User: The target is a plasmid stabilization system protein from Planctomycetota: MNYQVRVLAKARRDLESILRYIALKSPAGAARLLGRFQAEMKRLEREPYASAVAPEADEVGEEVRHALFRTRAGRTYRAIFVIVGEEVRILRVRGSGQPPVRDWELKE

The starting binder is this nanobody, numbered sequentially along its chain: QVQLVESGGGLVQPGGSLRLSCAASGFTFSIFGMGWYRQAPGKQRELVARFVLGDIIDYADSVKGRFTISGDNAKNTVYLQMNSLKPEDTAVYYCNAKPLFDRSGRLGKDYWGQGTQVTVSS

The two are predicted to dock like this:
């Protein structure tokens, strides 16, 4: 079963901020992380339920999942998503050391 | 409908310069995710230079200081200025566009041009 992955506006801004921050030190590192993100989004097209339920699910009261991606030397990042029908919606992107996303941060 | 058309390749002596152009059509142009790759005979295609995000550029170590990528949004064109060319720069150079997202926020597709030959020889 193939899903359509859709990266929502807040998640797009999150990813761009992360990539820009990393690129200040390492443009190559930012490029590698971007490639890892893209690979993970392609995995979500096939197997979104293989990703674990995210810690945020408890507060939000919904089945929110997260997909992890990283470079070998870098920090782990989390693409936080929901599945609605045949669509995977990426709501936010966070570094592993950041606080959990609050329910109001998952809105539009 | 998306097309990437490279130009500017040719034969040049070591130490010479070339400027490659990549004209894009069939999508809303953005230099984000655009770049240049090359493939020499018997080798895998390798990154030369790409825009990661806006003005952030990733260069291969082998071309740093000699090659410069640039873009012109008004002309829907990305350029590669190649200076101090060496025989090991001989390859087919490919333009690539890998936008992160399409207009609806879905994953962007990966687009390649047909390539342009660069030969650096005495």
């Amino acid at each position: 079963m193939n899903y359509q992955v859709r990266v929502l506006a807040k998640a797009r801004r999150d990813l761009e901020s992360i990539l820009r921050y990393i690129a200040l030190k390492s443009p190559a590192g930012a490029a590698r992380l971007l490639g890892r993100f893209q690979a993970e989004m392609k995995r979500l097209e096939r197997e979104p339920y293989a990703s674990a339920v995210a810690p945020e699910a408890d507060e939000v009261g919904e089945e929110v999942r997260h997909a992890l991606f990283r470079t070998r030397a870098g920090r782990t990042y989390r693409a936080i998503f929901v599945i609605v029908g045949e669509e995977v919606r990426i709501l936010r992107v966070r570094g592993s050391g950041q606080p959990p996303v609050r329910d109001w941060e998952l809105k539009e | 409908q998306v097309q990437l058309v490279e130009s500017g390749g040719g034969l040049v002596q070591p130490g010479g310069s070339l400027r490659l152009s990549c004209a894009a059509s069939g999508f809303t142009f953005s230099i984000f995710g655009m770049g240049w790759y090359r493939q020499a005979p018997g080798k895998q295609r390798e990154l030369v230079a790409r825009f990661v995000l806006g003005d952030i550029i990733d260069y291969a170590d082998s071309v740093k200081g000699r090659f410069t990528i640039s873009g012109d949004n008004a002309k829907n064109t990305v350029y590669l200025q190649m200076n101090s060319l060496k025989p090991e720069d001989t390859a087919v150079y490919y333009c690539n566009a890998k936008p992160l997202f399409d207009r609806s926020g879905r994953l962007g597709k990966d687009y390649w041009g047909q390539g342009t030959q660069v030969t650096v020889s005495s």

Model: The structures and binding effects here are model predictions, so experiments might show something different.

User: Is F101G+L107S likely to make the binder stickier toward the target?

Model: No, it is predicted to be less sticky. Both mutations strip large hydrophobic side chains from CDR3, the binder's third binding loop, and glycine adds flexibility. Neither this design nor the start has a reliable placement on the target, so contacts cannot explain the loss.

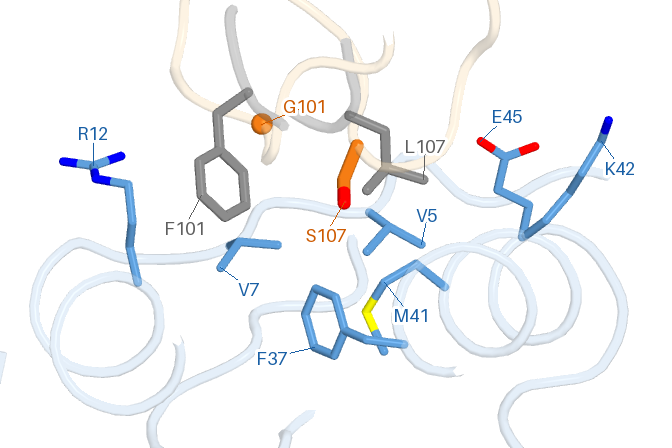
Binder mutations F101G+L107S with target Val7, Phe37 and Met41, showing old side chains in gray, new ones in orange and target residues in blue. In every panel, a dashed line is a polar contact in that particular model; some don't hold up in repeat predictions, and the text doesn't count them.

User: What's the binding verdict on S104T+R106I+L107V?

Model: Indifferent: no real change is predicted. CDR3 takes on three beta-branched side chains and loses a positive charge, but its position on the target remains uncertain. The start stays the running best.

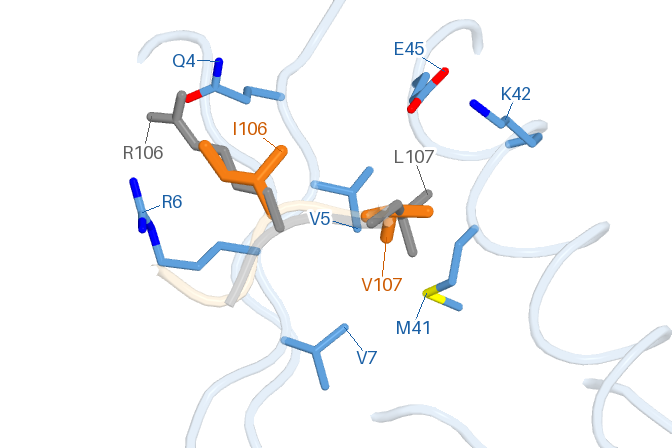
Binder mutations R106I+L107V with target Gln4, Arg6 and Met41.

User: Does L100M+L107F weaken or strengthen the association with the target?

Model: It weakens it, according to the prediction. Two CDR3 leucines become a flexible methionine and a bulkier, aromatic phenylalanine. Both sites stay hydrophobic, and without a trustworthy complex the cause is unclear.

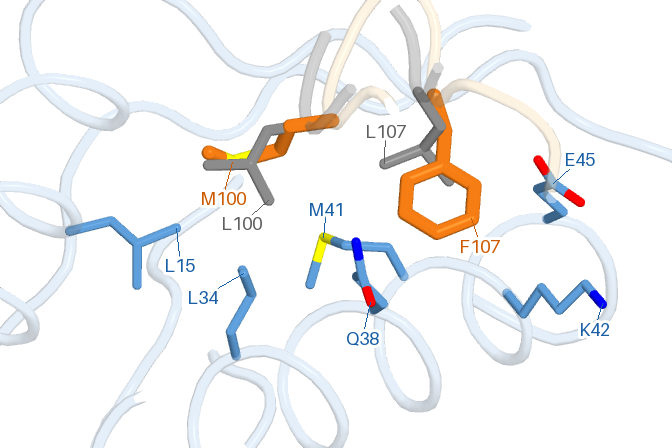
Binder mutations L100M+L107F with target Leu34, Gln38 and Met41.

User: Is binding preserved in the L53N+R106H+L107N design?

Model: No, predicted binding is reduced. The binder trades leucines in CDR2 and CDR3 for polar asparagines, and its Arg106 for a mostly neutral histidine. Losing nonpolar surface may matter, but there are no dependable contacts to check that against.

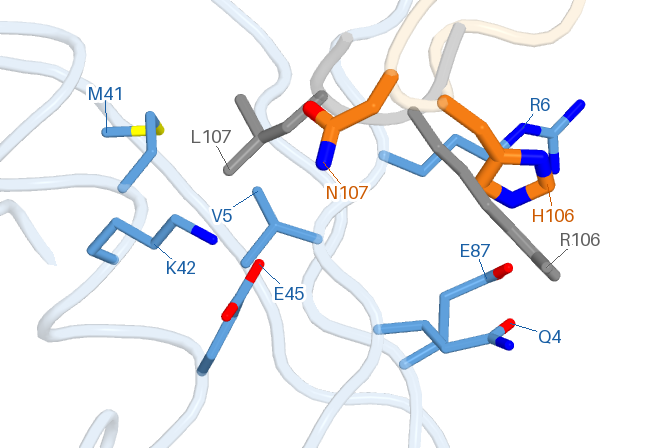
Binder mutations R106H+L107N with target Gln4, Arg6 and Met41.

User: Is D58F+R106S+L107Q likely to make the binder stickier?

Model: No, it is expected to be less sticky. An aromatic ring replaces an acid in CDR2, while two CDR3 positions become neutral and polar. The binding geometry is unresolved, and the three effects cannot be separated.

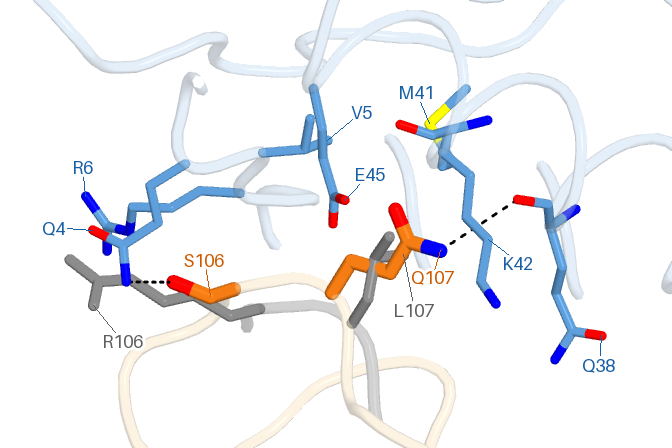
Binder mutations R106S+L107Q with target Arg6, Gln38 and Met41.

User: What's the verdict on V52H+D58E?

Model: Unfavorable: weaker predicted binding. In CDR2, a small hydrophobic valine becomes a larger, more polar histidine, and the acid grows by one carbon. The model settles on no convincing arrangement that would explain the result.

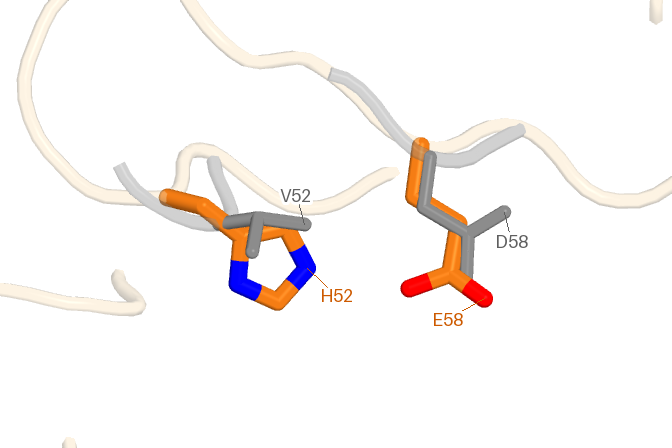
Binder mutations V52H+D58E, with the old binder laid onto the new pose and no target residue close enough to draw.

User: Does L53R+F101Y weaken or strengthen the association?

Model: It weakens the modelled association. Two hydrophobic binder sites become more polar, through a charge in CDR2 and a hydroxyl in CDR3. Such groups are costly to bury without partners, though the placement is too uncertain to say that happens here.

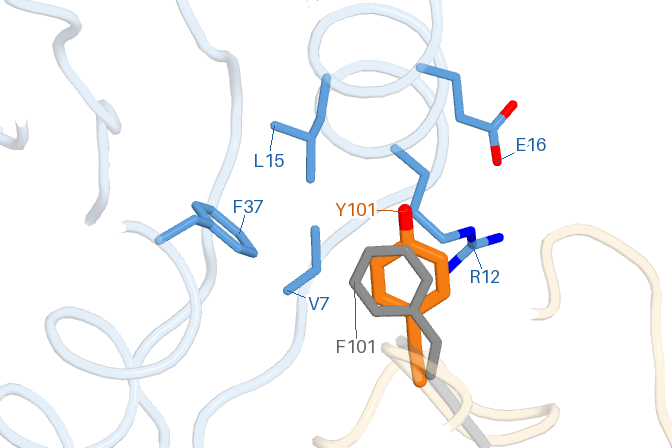
Binder mutation F101Y with target Val7, Arg12, Leu15 and Phe37.

User: Is binding preserved with D58Q+K98S+G105Q?

Model: No, it is predicted to drop. The binder loses a negative charge in CDR2, plus a positive charge and a glycine in CDR3. No reliable contacts point to which matters.

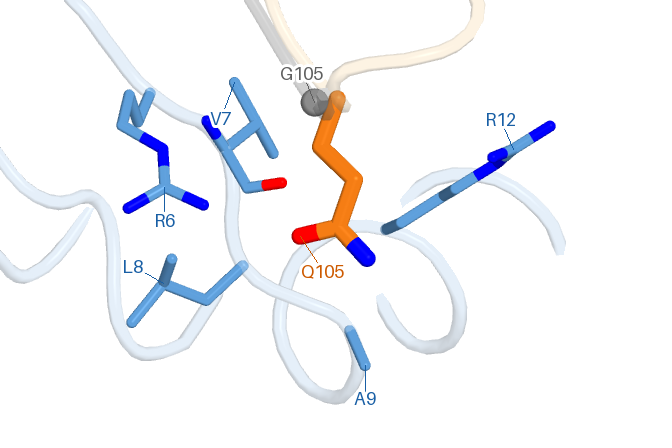
Binder mutation G105Q with target Arg6, Val7 and Arg12.

User: Is G105K alone likely to make the binder stickier?

Model: No, the prediction is less sticky. Both designs that replace binder Gly105 fare worse, so CDR3 may need glycine's small size or backbone freedom there. That is an inference without a dependable structure, and the start remains the running best.

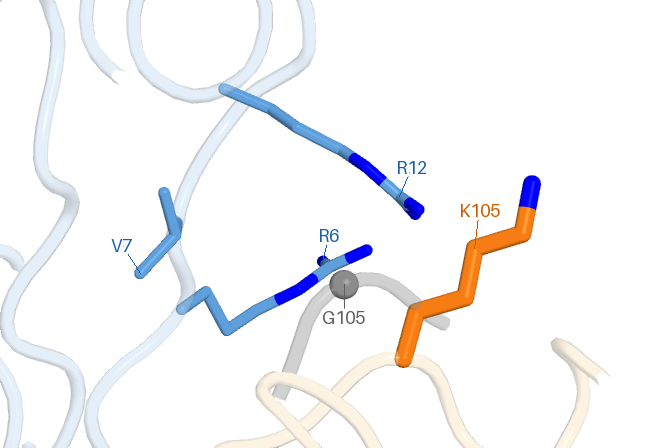
Binder mutation G105K with target Arg6, Val7 and Arg12.

User: What's the binding verdict on L53M+I57A+L100M?

Model: Favorable: much stronger predicted binding, making this the running best. Unlike the start, it has a credible placement on the target. In CDR2, binder Met53 lies against the target's helical Glu16, Leu19, Arg20 and Ala23, while binder Ala57 only grazes target Pro27. In CDR3, binder Met100 rests against target Glu16 and Leu34.

Methionine is longer than leucine and unbranched, so it may mold better to nonpolar residues and the carbon stems of charged ones. No single mutation can take the credit, however, and L100M also appears in a losing design alongside L107F. All three carry forward.

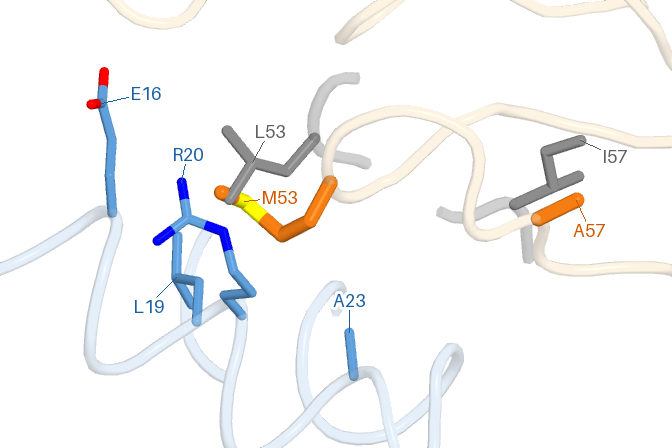
Binder mutations L53M+I57A with target Glu16, Leu19, Arg20 and Ala23.

User: Does adding G33S+K98V weaken or strengthen the association?

Model: It strengthens the predicted association, and both mutations join the running best. Binder position 33, in CDR1, makes no consistent target contact before or after. In CDR3, Val98 just brushes target Leu34, where the lysine had no stable contact.

More changes elsewhere. Binder Phe32 now settles against target Leu19, Ala30 and Ala31. Meanwhile, binder Met53 loses target Ala23, binder Met100 loses target Leu34, and binder Arg106 loses a hydrogen bond to target Gln4. The pair may act indirectly, by helping to seat the aromatic ring.

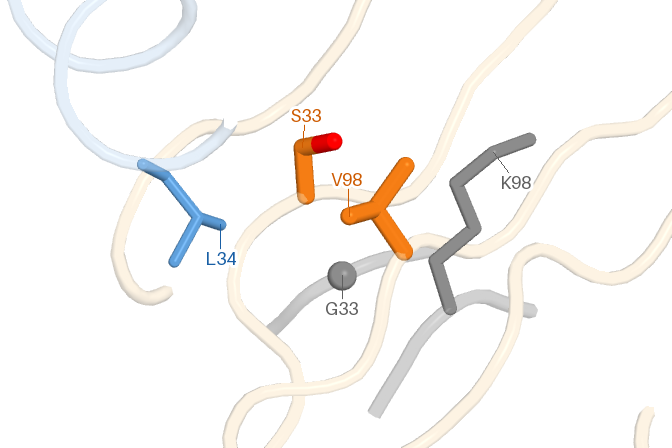
Binder mutations G33S+K98V with target Leu34.

User: Is binding preserved when P99S is added?

Model: Preserved and improved in the prediction, so this becomes the running best. The CDR3 proline lightly touches target Leu34 and Gln38, and serine keeps only the touch on Gln38. Elsewhere, binder Ser30 gains a hydrogen bond to target Glu16, and binder Arg106 recovers its bond to target Gln4. Binder Met100 regains target Leu34 while giving up Leu19.

Proline restricts the backbone, so removing it plausibly lets the loop and its neighbors fit better.

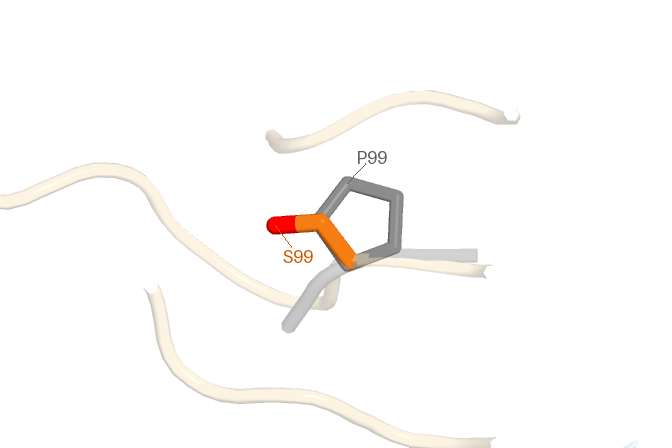
Binder mutation P99S, with no target residue close enough to draw.

User: Is R50M+I56T likely to make the binder stickier?

Model: No, it is predicted to be less sticky, and the running best stands. In CDR2, Arg50 skims target Pro27, Ala28 and Ala31, whereas methionine holds no lasting contact. Binder Ile56 nestles against target Ala23 and Leu24, while threonine instead hydrogen-bonds to the Ala23 backbone and leans on Pro27.

The new bond may not repay the lost hydrophobic contact, but either mutation could be responsible.

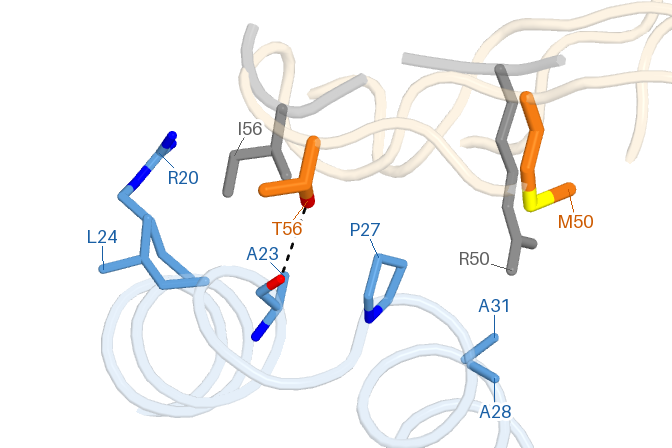
Binder mutations R50M+I56T with target Ala23, Leu24, Pro27 and Ala28.

User: What's the verdict on V98M?

Model: Indifferent: no real change in computed binding. Valine and methionine at this CDR3 position both make only glancing contact with target Leu34, so the extra length seems to add nothing. The running best keeps Val98.

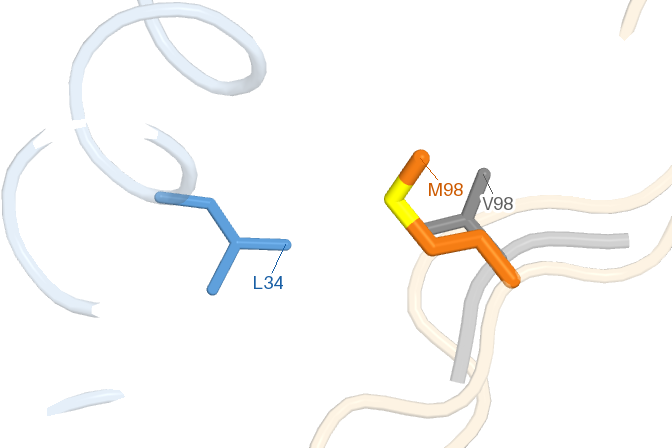
Binder mutation V98M with target Leu34.

User: Does S30T+R50L+I56L weaken or strengthen the association?

Model: It is predicted to weaken it, so none of these is kept. In CDR1, Thr30 loses serine's hydrogen bond to target Glu16. In CDR2, Leu50 keeps faint contact with target Ala28 and Ala31 but not Pro27, and binder Leu56 retains target Ala23 and Leu24 while adding Pro27.

Binder Asp58 gains packing and a hydrogen bond to the backbone at target Ala28, and the backbone of binder Ser99 bonds to target Gln38. However, binder Met53 comes away from target Glu16. The losses around that glutamate may outweigh the gains, or removing binder Arg50 may be costly, as it could be in R50M+I56T.

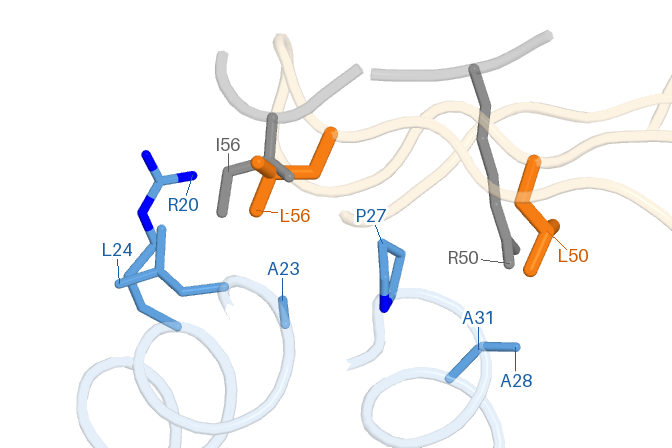
Binder mutations R50L+I56L with target Ala23, Leu24, Pro27 and Ala31.

User: Is binding preserved in the D58L design?

Model: No, predicted binding is reduced, and the mutation is dropped. In CDR2, Asp58 sits against target Pro27, while leucine only grazes Pro27 and Ala28. A greasier side chain evidently need not fit a nonpolar patch better. Aspartate's compact shape may suit this spot, which would agree with the earlier losses involving phenylalanine, glutamate and glutamine, although those designs carry other mutations too.

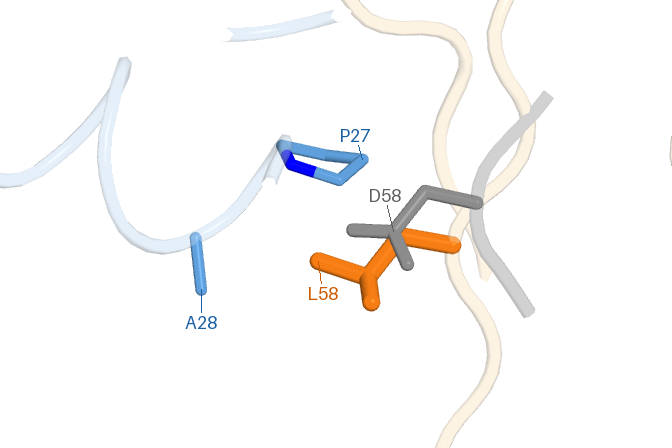
Binder mutation D58L with target Pro27 and Ala28.

User: Which design is best overall, and what does this target want from a binder?

Model: The best is G33S+L53M+I57A+K98V+P99S+L100M, with a confidently modelled interface and far better predicted binding than the start. Its sequence is: QVQLVESGGGLVQPGGSLRLSCAASGFTFSIFSMGWYRQAPGKQRELVARFVMGDIADYADSVKGRFTISGDNAKNTVYLQMNSLKPEDTAVYYCNAVSMFDRSGRLGKDYWGQGTQVTVSS

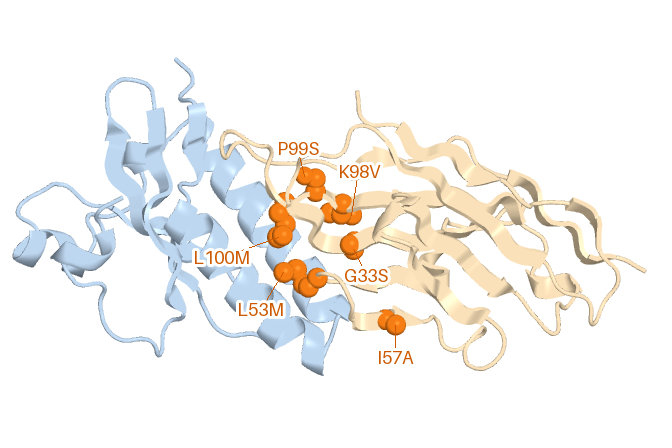
The whole final complex, with the target in pale blue, the binder in pale orange and side chains that differ from the start as orange spheres.

The predictions favor hydrophobic side chains spread across the target's helices. The binder's flexible Met53 covers target Glu16, Leu19 and Arg20, and its Met100 covers target Glu16 and Leu34. Its aromatic Phe32 meets target Leu19, Ala30, Ala31 and Leu34, and its Phe101 meets target Val7, Arg12, Leu15 and Phe37. Binder Leu107 lies on target Gln38 and Met41, binder Ile56 on target Ala23 and Leu24, and binder Val52 and Asp58 on target Pro27.

Polar contacts complete the modelled fit. Binder Ser30 hydrogen-bonds to target Glu16, while target Arg20 forms a salt bridge with binder Asp55 and a hydrogen bond with the binder's Met53 backbone. Along the target's strand, binder Gly105 pairs backbone to backbone with Val7, and binder Arg106 bonds to Gln4 despite the like charge of target Arg6 nearby.

The predictions also favor serine over proline at binder position 99, and Ser33 together with valine or methionine at 98, although these make little or no contact themselves. They disfavor lysine at binder position 105 and leucine at 58. Less certainly, since the mutations come in groups, they argue against making binder positions 53, 101 and 107 more polar, or replacing its Ser30, Arg50 and Ile56.